Side-chain changes in a minibinder against a streptococcal transcobalamin-like domain

The starting design was a helical minibinder of 65 residues, modelled with its second helix lying across the strands and neighbouring loops of a transcobalamin-like C-terminal domain-containing protein from Streptococcus. All structures and outcomes described here were computed, and none was tested experimentally.

Target sequence: MKKMLKPVILASSLFLLAACAKDDANKKPEADEVKVTVSVKPEGEKADKKEVIVDQDDSVLEALDEAFDVEDDNGFVTEIEGHKQDPAKNLYWMYKVNGKMANKGAEENIVKDGDKIEFYQEVSN

Starting binder sequence: MEEIEKRMPDIKRRIREKFPDPVEAKHHAPAVPPMVNRYGLEAILKLSNEEIVERVVKFVEAMPQ

Structure prediction before any mutation:
């Protein structure tokens, strides 16, 4: 689903860059942003973990895609960082938030400040 | 997921009844956890075990492979 196009407002000069932003502004969440941790563990590999700042109304899937290279099929994550699912081997990407299985799918689950999001690839039995 | 795990023996039995050929059945039960993760535990817990079986059959059929 496409959002309405925002005008490209490069208001948008060298002077604007110097006047509008501090070096740390993008590292600290603004009032309508949150900071979350996203961890990705491919099967047989170590987890890779990143902190990201996203909008307060972003989904888990959007936070994942901000931190890592992700492919999905209608909200079902099928590949992260080149590591594909393999249904013939029952190998799937799963996720949890704050150590618990989520009540919603990743595309519908809205992040909260301080969430610890873990995607992990495993053989389902 | 603990509630789904408790329900899995009955879900597996219903899958075996629906697909007497084990070759056809072998990927359905393992697809239940990723299906729960895709749609969310809240949505899946509202379903009966028979409804979960019907949903996972469709979930498997929709996958490429």
């Amino acid at each position: 689903m496409k959002k309405m196009l925002k005008p490209v407002i490069l208001a948008s000069s060298l002077f604007l860059l110097a006047a509008c932003a501090k070096d740390d502004a993008n590292k600290k969440p603004e009032a309508d942003e949150v900071k979350v941790t996203v961890s990705v563990k491919p099967e047989g590999e170590k987890a890779d973990k990143k902190e990201v700042i996203v909008d307060q109304d972003d989904s888990v899937l959007e936070a994942l895609d901000e931190a890592f290279d992700v492919e999905d099929d209608n909200g079902f994550v099928t590949e992260i960082e080149g590591h594909k699912q393999d249904p013939a081997k029952n190998l799937y990407w799963m996720y949890k938030v704050n150590g618990k299985m989520a009540n919603k799918g990743a595309e519908e689950n809205i992040v909260k400040d301080g969430d610890k999001i873990e995607f992990y690839q495993e053989v389902s039995n | 997921m603990e509630e789904i795990e408790k329900r899995m023996p009955d879900i597996k039995r219903r899958i075996r009844e629906k697909f007497p050929d084990p070759v056809e059945a072998k990927h359905h039960a393992p697809a239940v956890p990723p299906m729960v993760n895709r749609y969310g535990l809240e949505a899946i817990l509202k379903l009966s075990n028979e409804e979960i079986v019907e949903r996972v059959v469709k979930f498997v059929e929709a996958m490429p492979q």

At the centre, binder Pro34 rested on target Phe76, Tyr92 and Met94. Binder Asn37 hydrogen-bonded to the backbone of target Tyr95, while binder Arg38 formed a salt bridge with target Glu107. Around them, the binder's His27, Pro30 and Glu42 met the target's Asn90, Ser124 and Asn103, respectively. Each candidate was made from, and compared with, the best design so far, called the baseline.

Changing arginine 38 to methionine left predicted affinity about the same, and the baseline was retained. Methionine gave up the salt bridge and a hydrogen bond to the target's Asn74 backbone, settling among target Phe76, Val77, Trp93, Met94, Tyr95 and Phe119. The new hydrophobic packing may have roughly repaid the lost polar contacts.

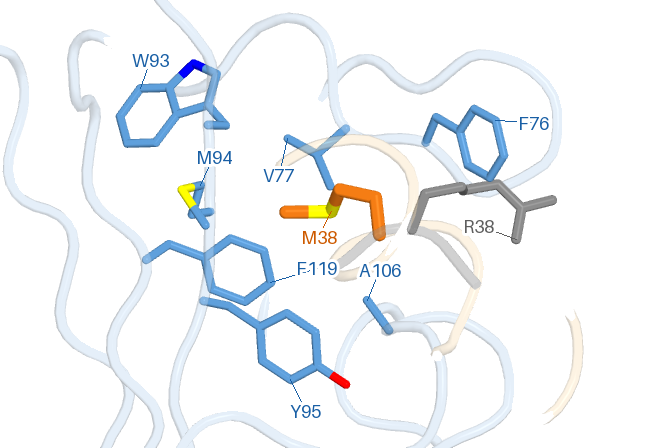
Arginine 38 to methionine, with the old side chain gray, the new one orange, and target residues including Phe76, Trp93 and Phe119 blue. Throughout, dashed lines are the polar contacts of just the one model drawn; the text counts only contacts that most of the models share.

With tyrosine 39 changed to aspartate and glutamate 42 to isoleucine, predicted binding was far weaker. The tyrosine had only grazed target Lys104 and Gly105, whereas the glutamate had shared a backbone hydrogen bond with target Asn103. No reliable pose emerged to show which change mattered.

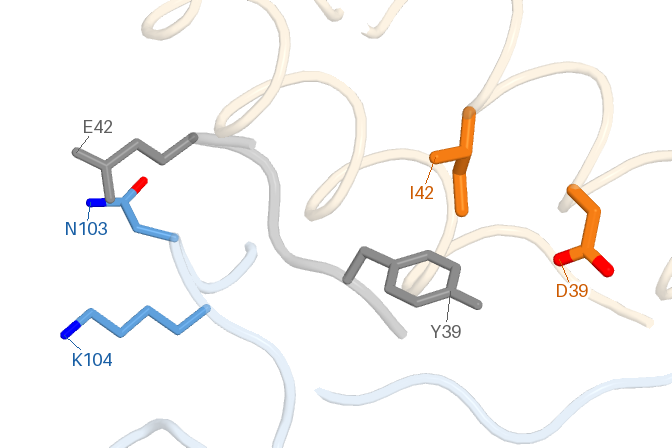
Tyrosine 39 to aspartate and glutamate 42 to isoleucine, overlaid on the baseline pose near target Asn103 and Lys104.

Predicted affinity decreased on changing arginine 38 to glutamate and phenylalanine 59 to tyrosine. Both original residues had touched target Phe76. The candidate's placement was uncertain, but charge reversal could have turned the attraction to target Glu107 into repulsion.

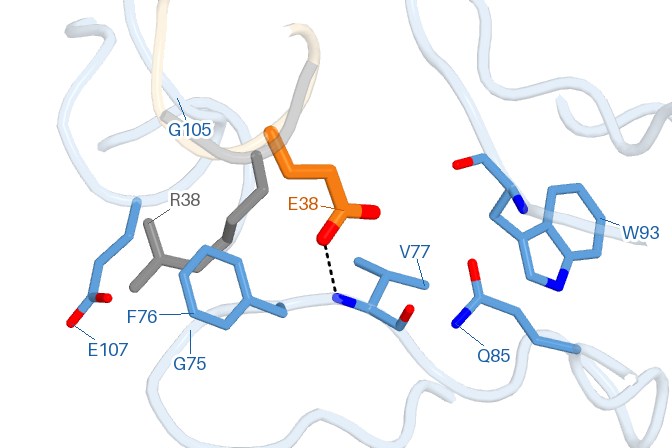
Arginine 38 to glutamate, near target Phe76, Gln85 and Glu107.

Changing proline 30 to isoleucine, alanine 31 to phenylalanine and asparagine 37 to valine was predicted to be severely damaging. The model gave no dependable pose. Valine cannot reproduce asparagine's side-chain hydrogen bond to target Tyr95, although the added bulk at the other positions may also have contributed.

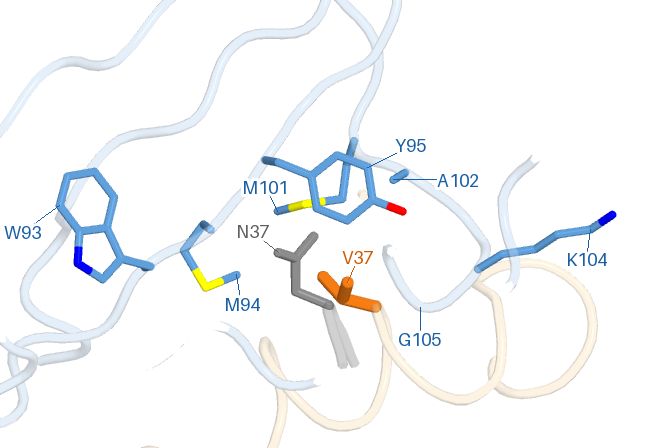
Asparagine 37 to valine, near target Met94, Tyr95 and Met101.

A candidate changing alanine 31 to methionine and proline 33 to leucine had weaker predicted binding. The alanine had only brushed target Tyr92, and the proline target Met94 and Ser124. Larger side chains may have fitted poorly, but the pose was too uncertain to confirm this.

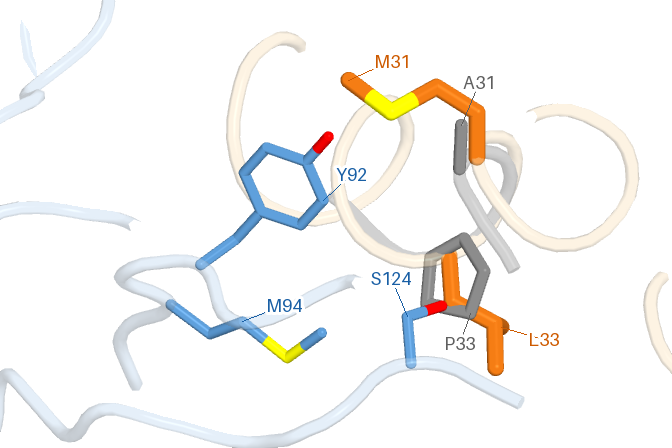
Proline 33 to leucine and alanine 31 to methionine, near target Tyr92, Met94 and Ser124.

Predicted affinity increased on changing proline 30 to asparagine and glutamate 42 to aspartate, and this candidate became the baseline. The two positions kept their backbone hydrogen bonds to target Ser124 and Asn103. Elsewhere, binder His27 gained a backbone hydrogen bond to target Asn90, and binder Arg38 bonded to target Gln85, although some central packing was lost. Removing proline's rigid ring may have let the helix resettle, but neither change was tested alone.

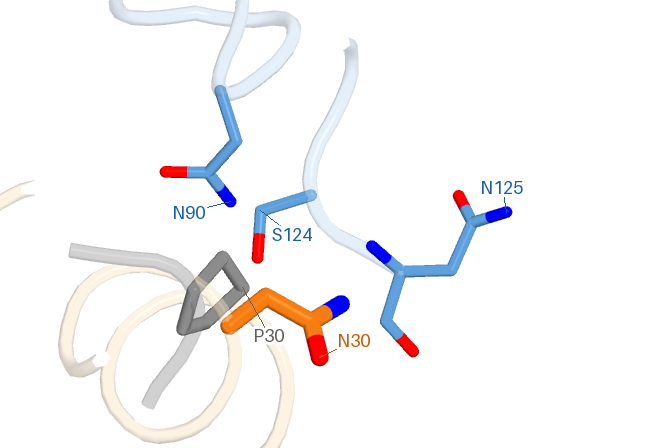
Proline 30 to asparagine, near target Asn90, Ser124 and Asn125.

Changing alanine 31 to isoleucine, arginine 38 to methionine and alanine 62 to glutamate was predicted to be advantageous, and all three were carried forward. The flexible, nonpolar methionine again entered the pocket around target Phe76, Trp93 and Phe119, and its backbone now hydrogen-bonded to target Ala106. The isoleucine scarcely reached target Tyr92, and the glutamate lay near the like charge of target Asp73. Since methionine alone had been neutral earlier, the gain probably depended on the accompanying or previously adopted changes.

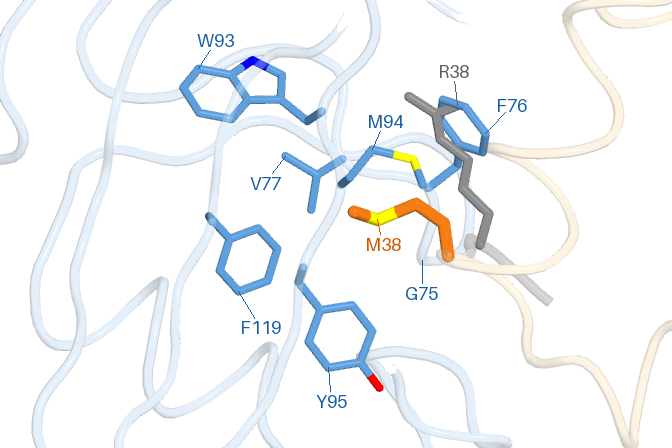
Arginine 38 to methionine, among target Phe76, Val77, Trp93, Tyr95 and Phe119.

With methionine 63 changed to histidine, predicted binding was stronger, and the change joined the baseline. Methionine had leaned on target Pro87, whereas histidine lay against target Asp73 and hydrogen-bonded to both it and Gln85. Binder His27 also gained a bond to the backbone of target Ala88. A ring able to donate and accept hydrogen bonds apparently suited this polar patch.

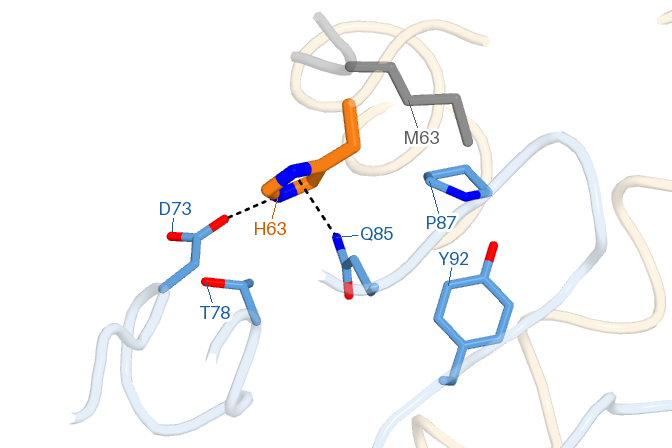
Methionine 63 to histidine, near target Asp73, Gln85 and Pro87.

Predicted affinity decreased sharply on changing asparagine 30 to glycine and asparagine 37 to glutamine. Glycine kept the backbone bond to target Ser124 but lost the packing against Asn90, Ser124 and Asn125. The longer glutamine still bonded to target Tyr95 but no longer packed against it. Keeping these hydrogen bonds seemed insufficient without the surrounding fit.

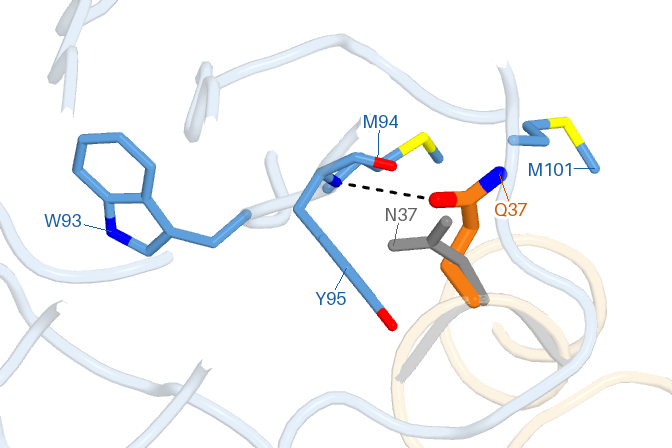
Asparagine 37 to glutamine, near target Met94, Tyr95 and Met101.

A candidate changing histidine 27 to glutamine, proline 33 to aspartate and glycine 40 to lysine had much weaker predicted binding. It could not be placed reliably. Possible causes included disruption of the histidine's hydrogen bonds to target Pro87, Ala88 and Asn90, and loss of glycine's flexibility in the binder loop.

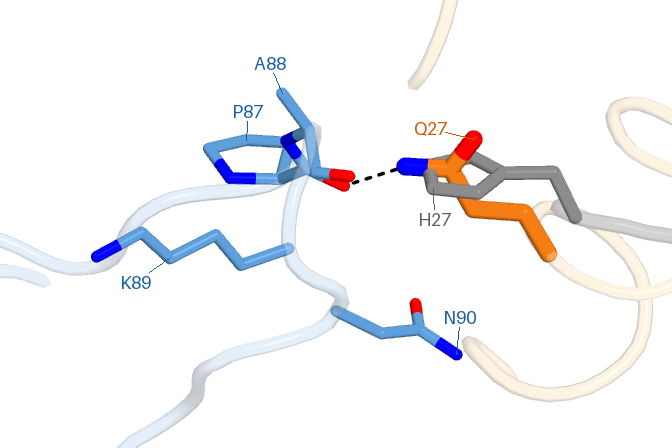
Histidine 27 to glutamine, near target Pro87, Ala88, Lys89 and Asn90.

Changing histidine 27 to asparagine, methionine 38 to proline and glutamate 62 to histidine was predicted to be highly damaging. The new asparagine and histidine hardly reached the target, and proline retained only target Phe76 from the pocket. Binder Asn37 also lost its bond to target Tyr95, perhaps because proline distorted the helix.

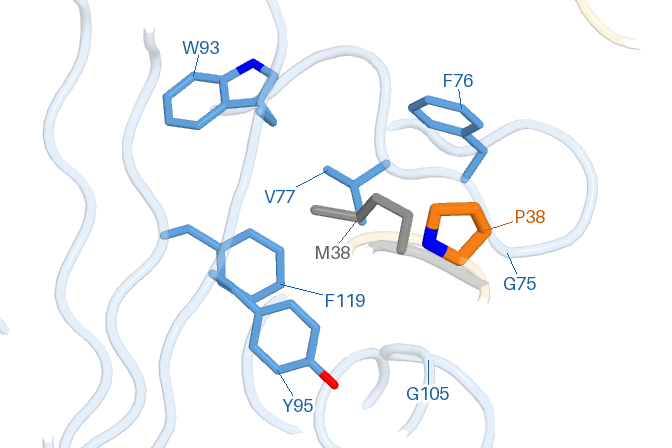
Methionine 38 to proline, near target Phe76, Trp93 and Phe119.

With methionine 35 changed to valine, predicted affinity decreased greatly. Both residues only skimmed target Phe76, so direct contacts did not explain the result. Binder His27 lost its hold on target Ala88, suggesting that valine, a branched residue less suited to helices, may have shifted the binding helix.

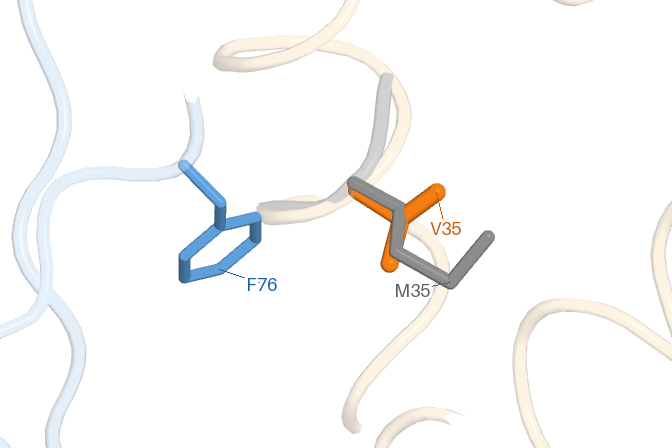
Methionine 35 to valine, near target Phe76.

Predicted binding was far weaker after changing asparagine 37 to glutamate. A hydrogen bond to the target's Tyr95 backbone persisted, but packing against that residue disappeared, as it had with glutamine. The site seemed to suit a longer side chain poorly, and placing a charge beside target Met94 and Met101 may have added a cost.

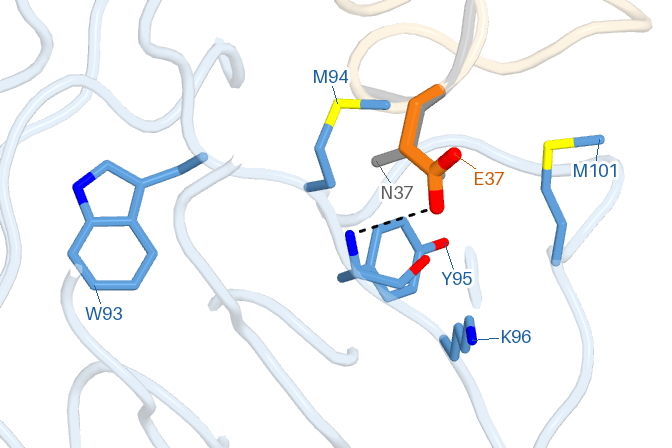
Asparagine 37 to glutamate, near target Met94, Tyr95, Lys96 and Met101.

Changing isoleucine 31 to glutamate, asparagine 37 to serine and glutamate 62 to glutamine produced a large decrease in predicted affinity. Serine kept the bond to target Tyr95 but packed only against Met94, perhaps being too small for the site. Position 31 remained peripheral, and removing the like charge near target Asp73 did not rescue the combination.

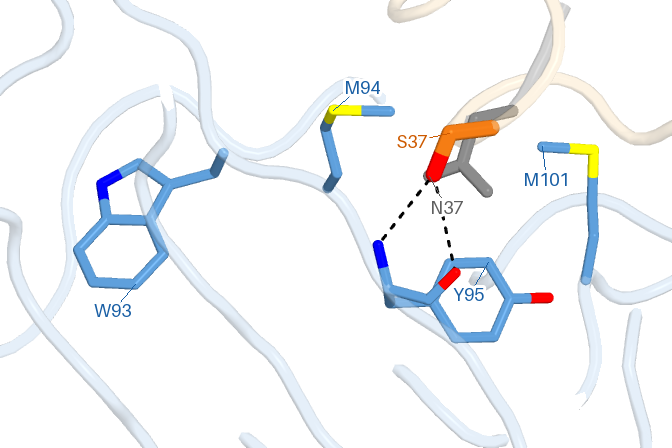
Asparagine 37 to serine, near target Met94, Tyr95 and Met101.

A candidate changing asparagine 30 to leucine, asparagine 37 to leucine and phenylalanine 59 to valine had far weaker predicted binding. No trustworthy pose was obtained. Leucine lacks the amide that had bonded to target Tyr95, and valine would probably cover less of target Phe76 and Tyr92 than phenylalanine had.

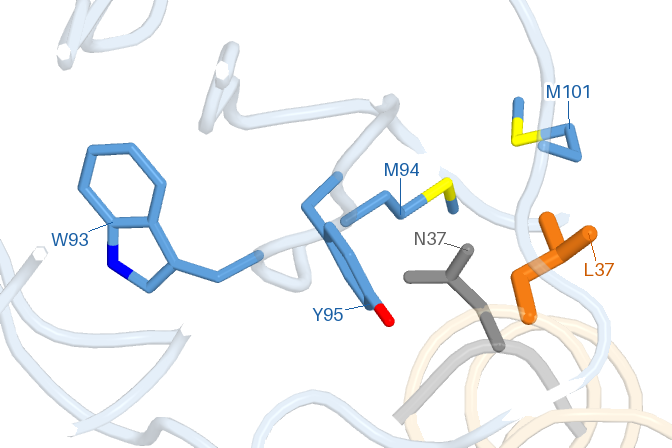
Asparagine 37 to leucine, near target Trp93, Met94, Tyr95 and Met101.

Changing asparagine 30 to glycine and histidine 63 to arginine was predicted to be very damaging. Glycine again kept only the backbone bond to target Ser124. Arginine, despite a charge complementary to target Asp73, found no stable contact to replace histidine's hydrogen bonds. Either loss could have been responsible.

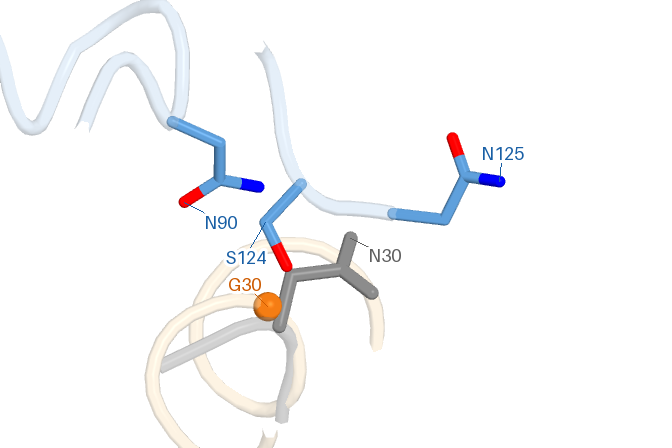
Asparagine 30 to glycine, near target Asn90, Ser124 and Asn125.

The change of phenylalanine 59 to tryptophan was predicted to be tolerated, with no clear gain, and was not adopted. The larger ring stayed on target Phe76 and Tyr92 and also reached Gln85. Binder His63 lost its hydrogen bond to that same glutamine, which may have cancelled any benefit.

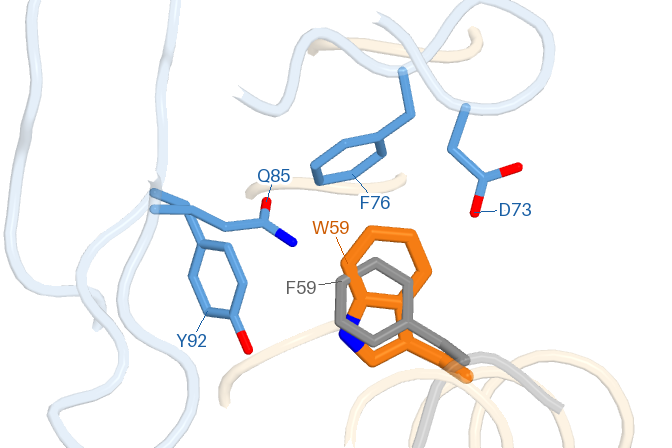
Phenylalanine 59 to tryptophan, near target Asp73, Phe76, Gln85 and Tyr92.

Predicted affinity was essentially unaltered on changing glutamate 62 to aspartate, and the baseline stood. The shorter side chain still held a negative charge near target Asp73, so the local electrostatics were probably similar.

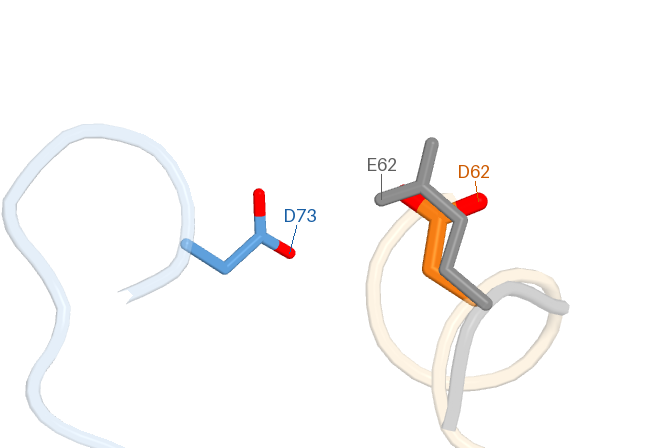
Glutamate 62 to aspartate, near target Asp73.

With methionine 35 changed to aspartate and glycine 40 to glutamine, predicted binding was much weaker. Both original residues had made only glancing contact with the target, and the candidate's pose was unresolved. The changes may have disturbed the binder's own helix and adjoining turn.

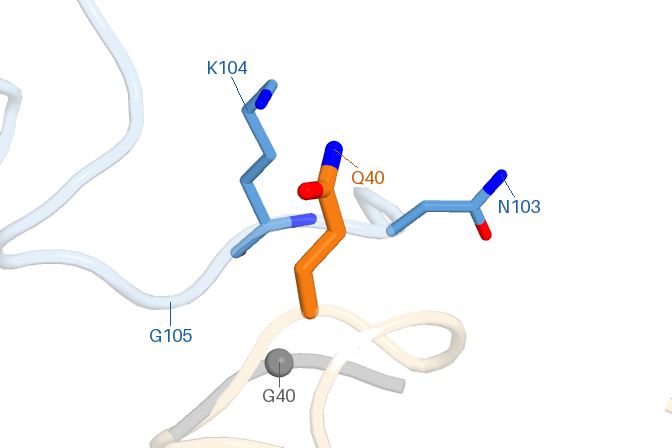
Glycine 40 to glutamine, overlaid on the baseline pose near target Asn103, Lys104 and Gly105.

The best design combined proline 30 to asparagine, alanine 31 to isoleucine, arginine 38 to methionine, glutamate 42 to aspartate, alanine 62 to glutamate and methionine 63 to histidine. Its predicted binding was far stronger than that of the starting design, and its interface was modelled with confidence.

Final binder sequence: MEEIEKRMPDIKRRIREKFPDPVEAKHHANIVPPMVNMYGLDAILKLSNEEIVERVVKFVEEHPQ

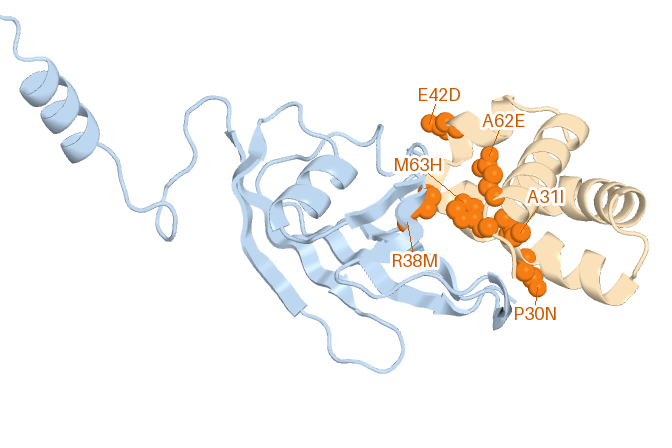
The final complex, with the target pale blue, the binder pale orange and the changed side chains as orange spheres.

Overall, the predictions favoured a binder with a hydrophobic centre and closely fitted polar contacts. In the best design, binder Met38 filled the pocket around target Phe76, Trp93 and Phe119, although its advantage appeared only in combination. Binder Pro34 and an aromatic residue at position 59, either phenylalanine or tryptophan, covered target Phe76 and Tyr92. Asparagine was preferred at position 37, where it both packed against and bonded to target Tyr95. At the edges, binder His27 held target Pro87, Ala88 and Asn90, binder Asn30 met target Ser124 and Asn125, and the backbone of binder positions 41 and 42 paired with target Asn103. Histidine at position 63, bonding to target Asp73 and Gln85, gave the only gain traceable to a single change.

The predictions argued most directly against glutamate at binder position 37 and valine at position 35, even though the latter position hardly met the target. With less certainty, because the changes came in groups, they also disfavoured the other replacements tried for binder Asn37, glycine at position 30, proline or glutamate at 38, arginine at 63, and the loss of binder His27, Pro33 or Gly40.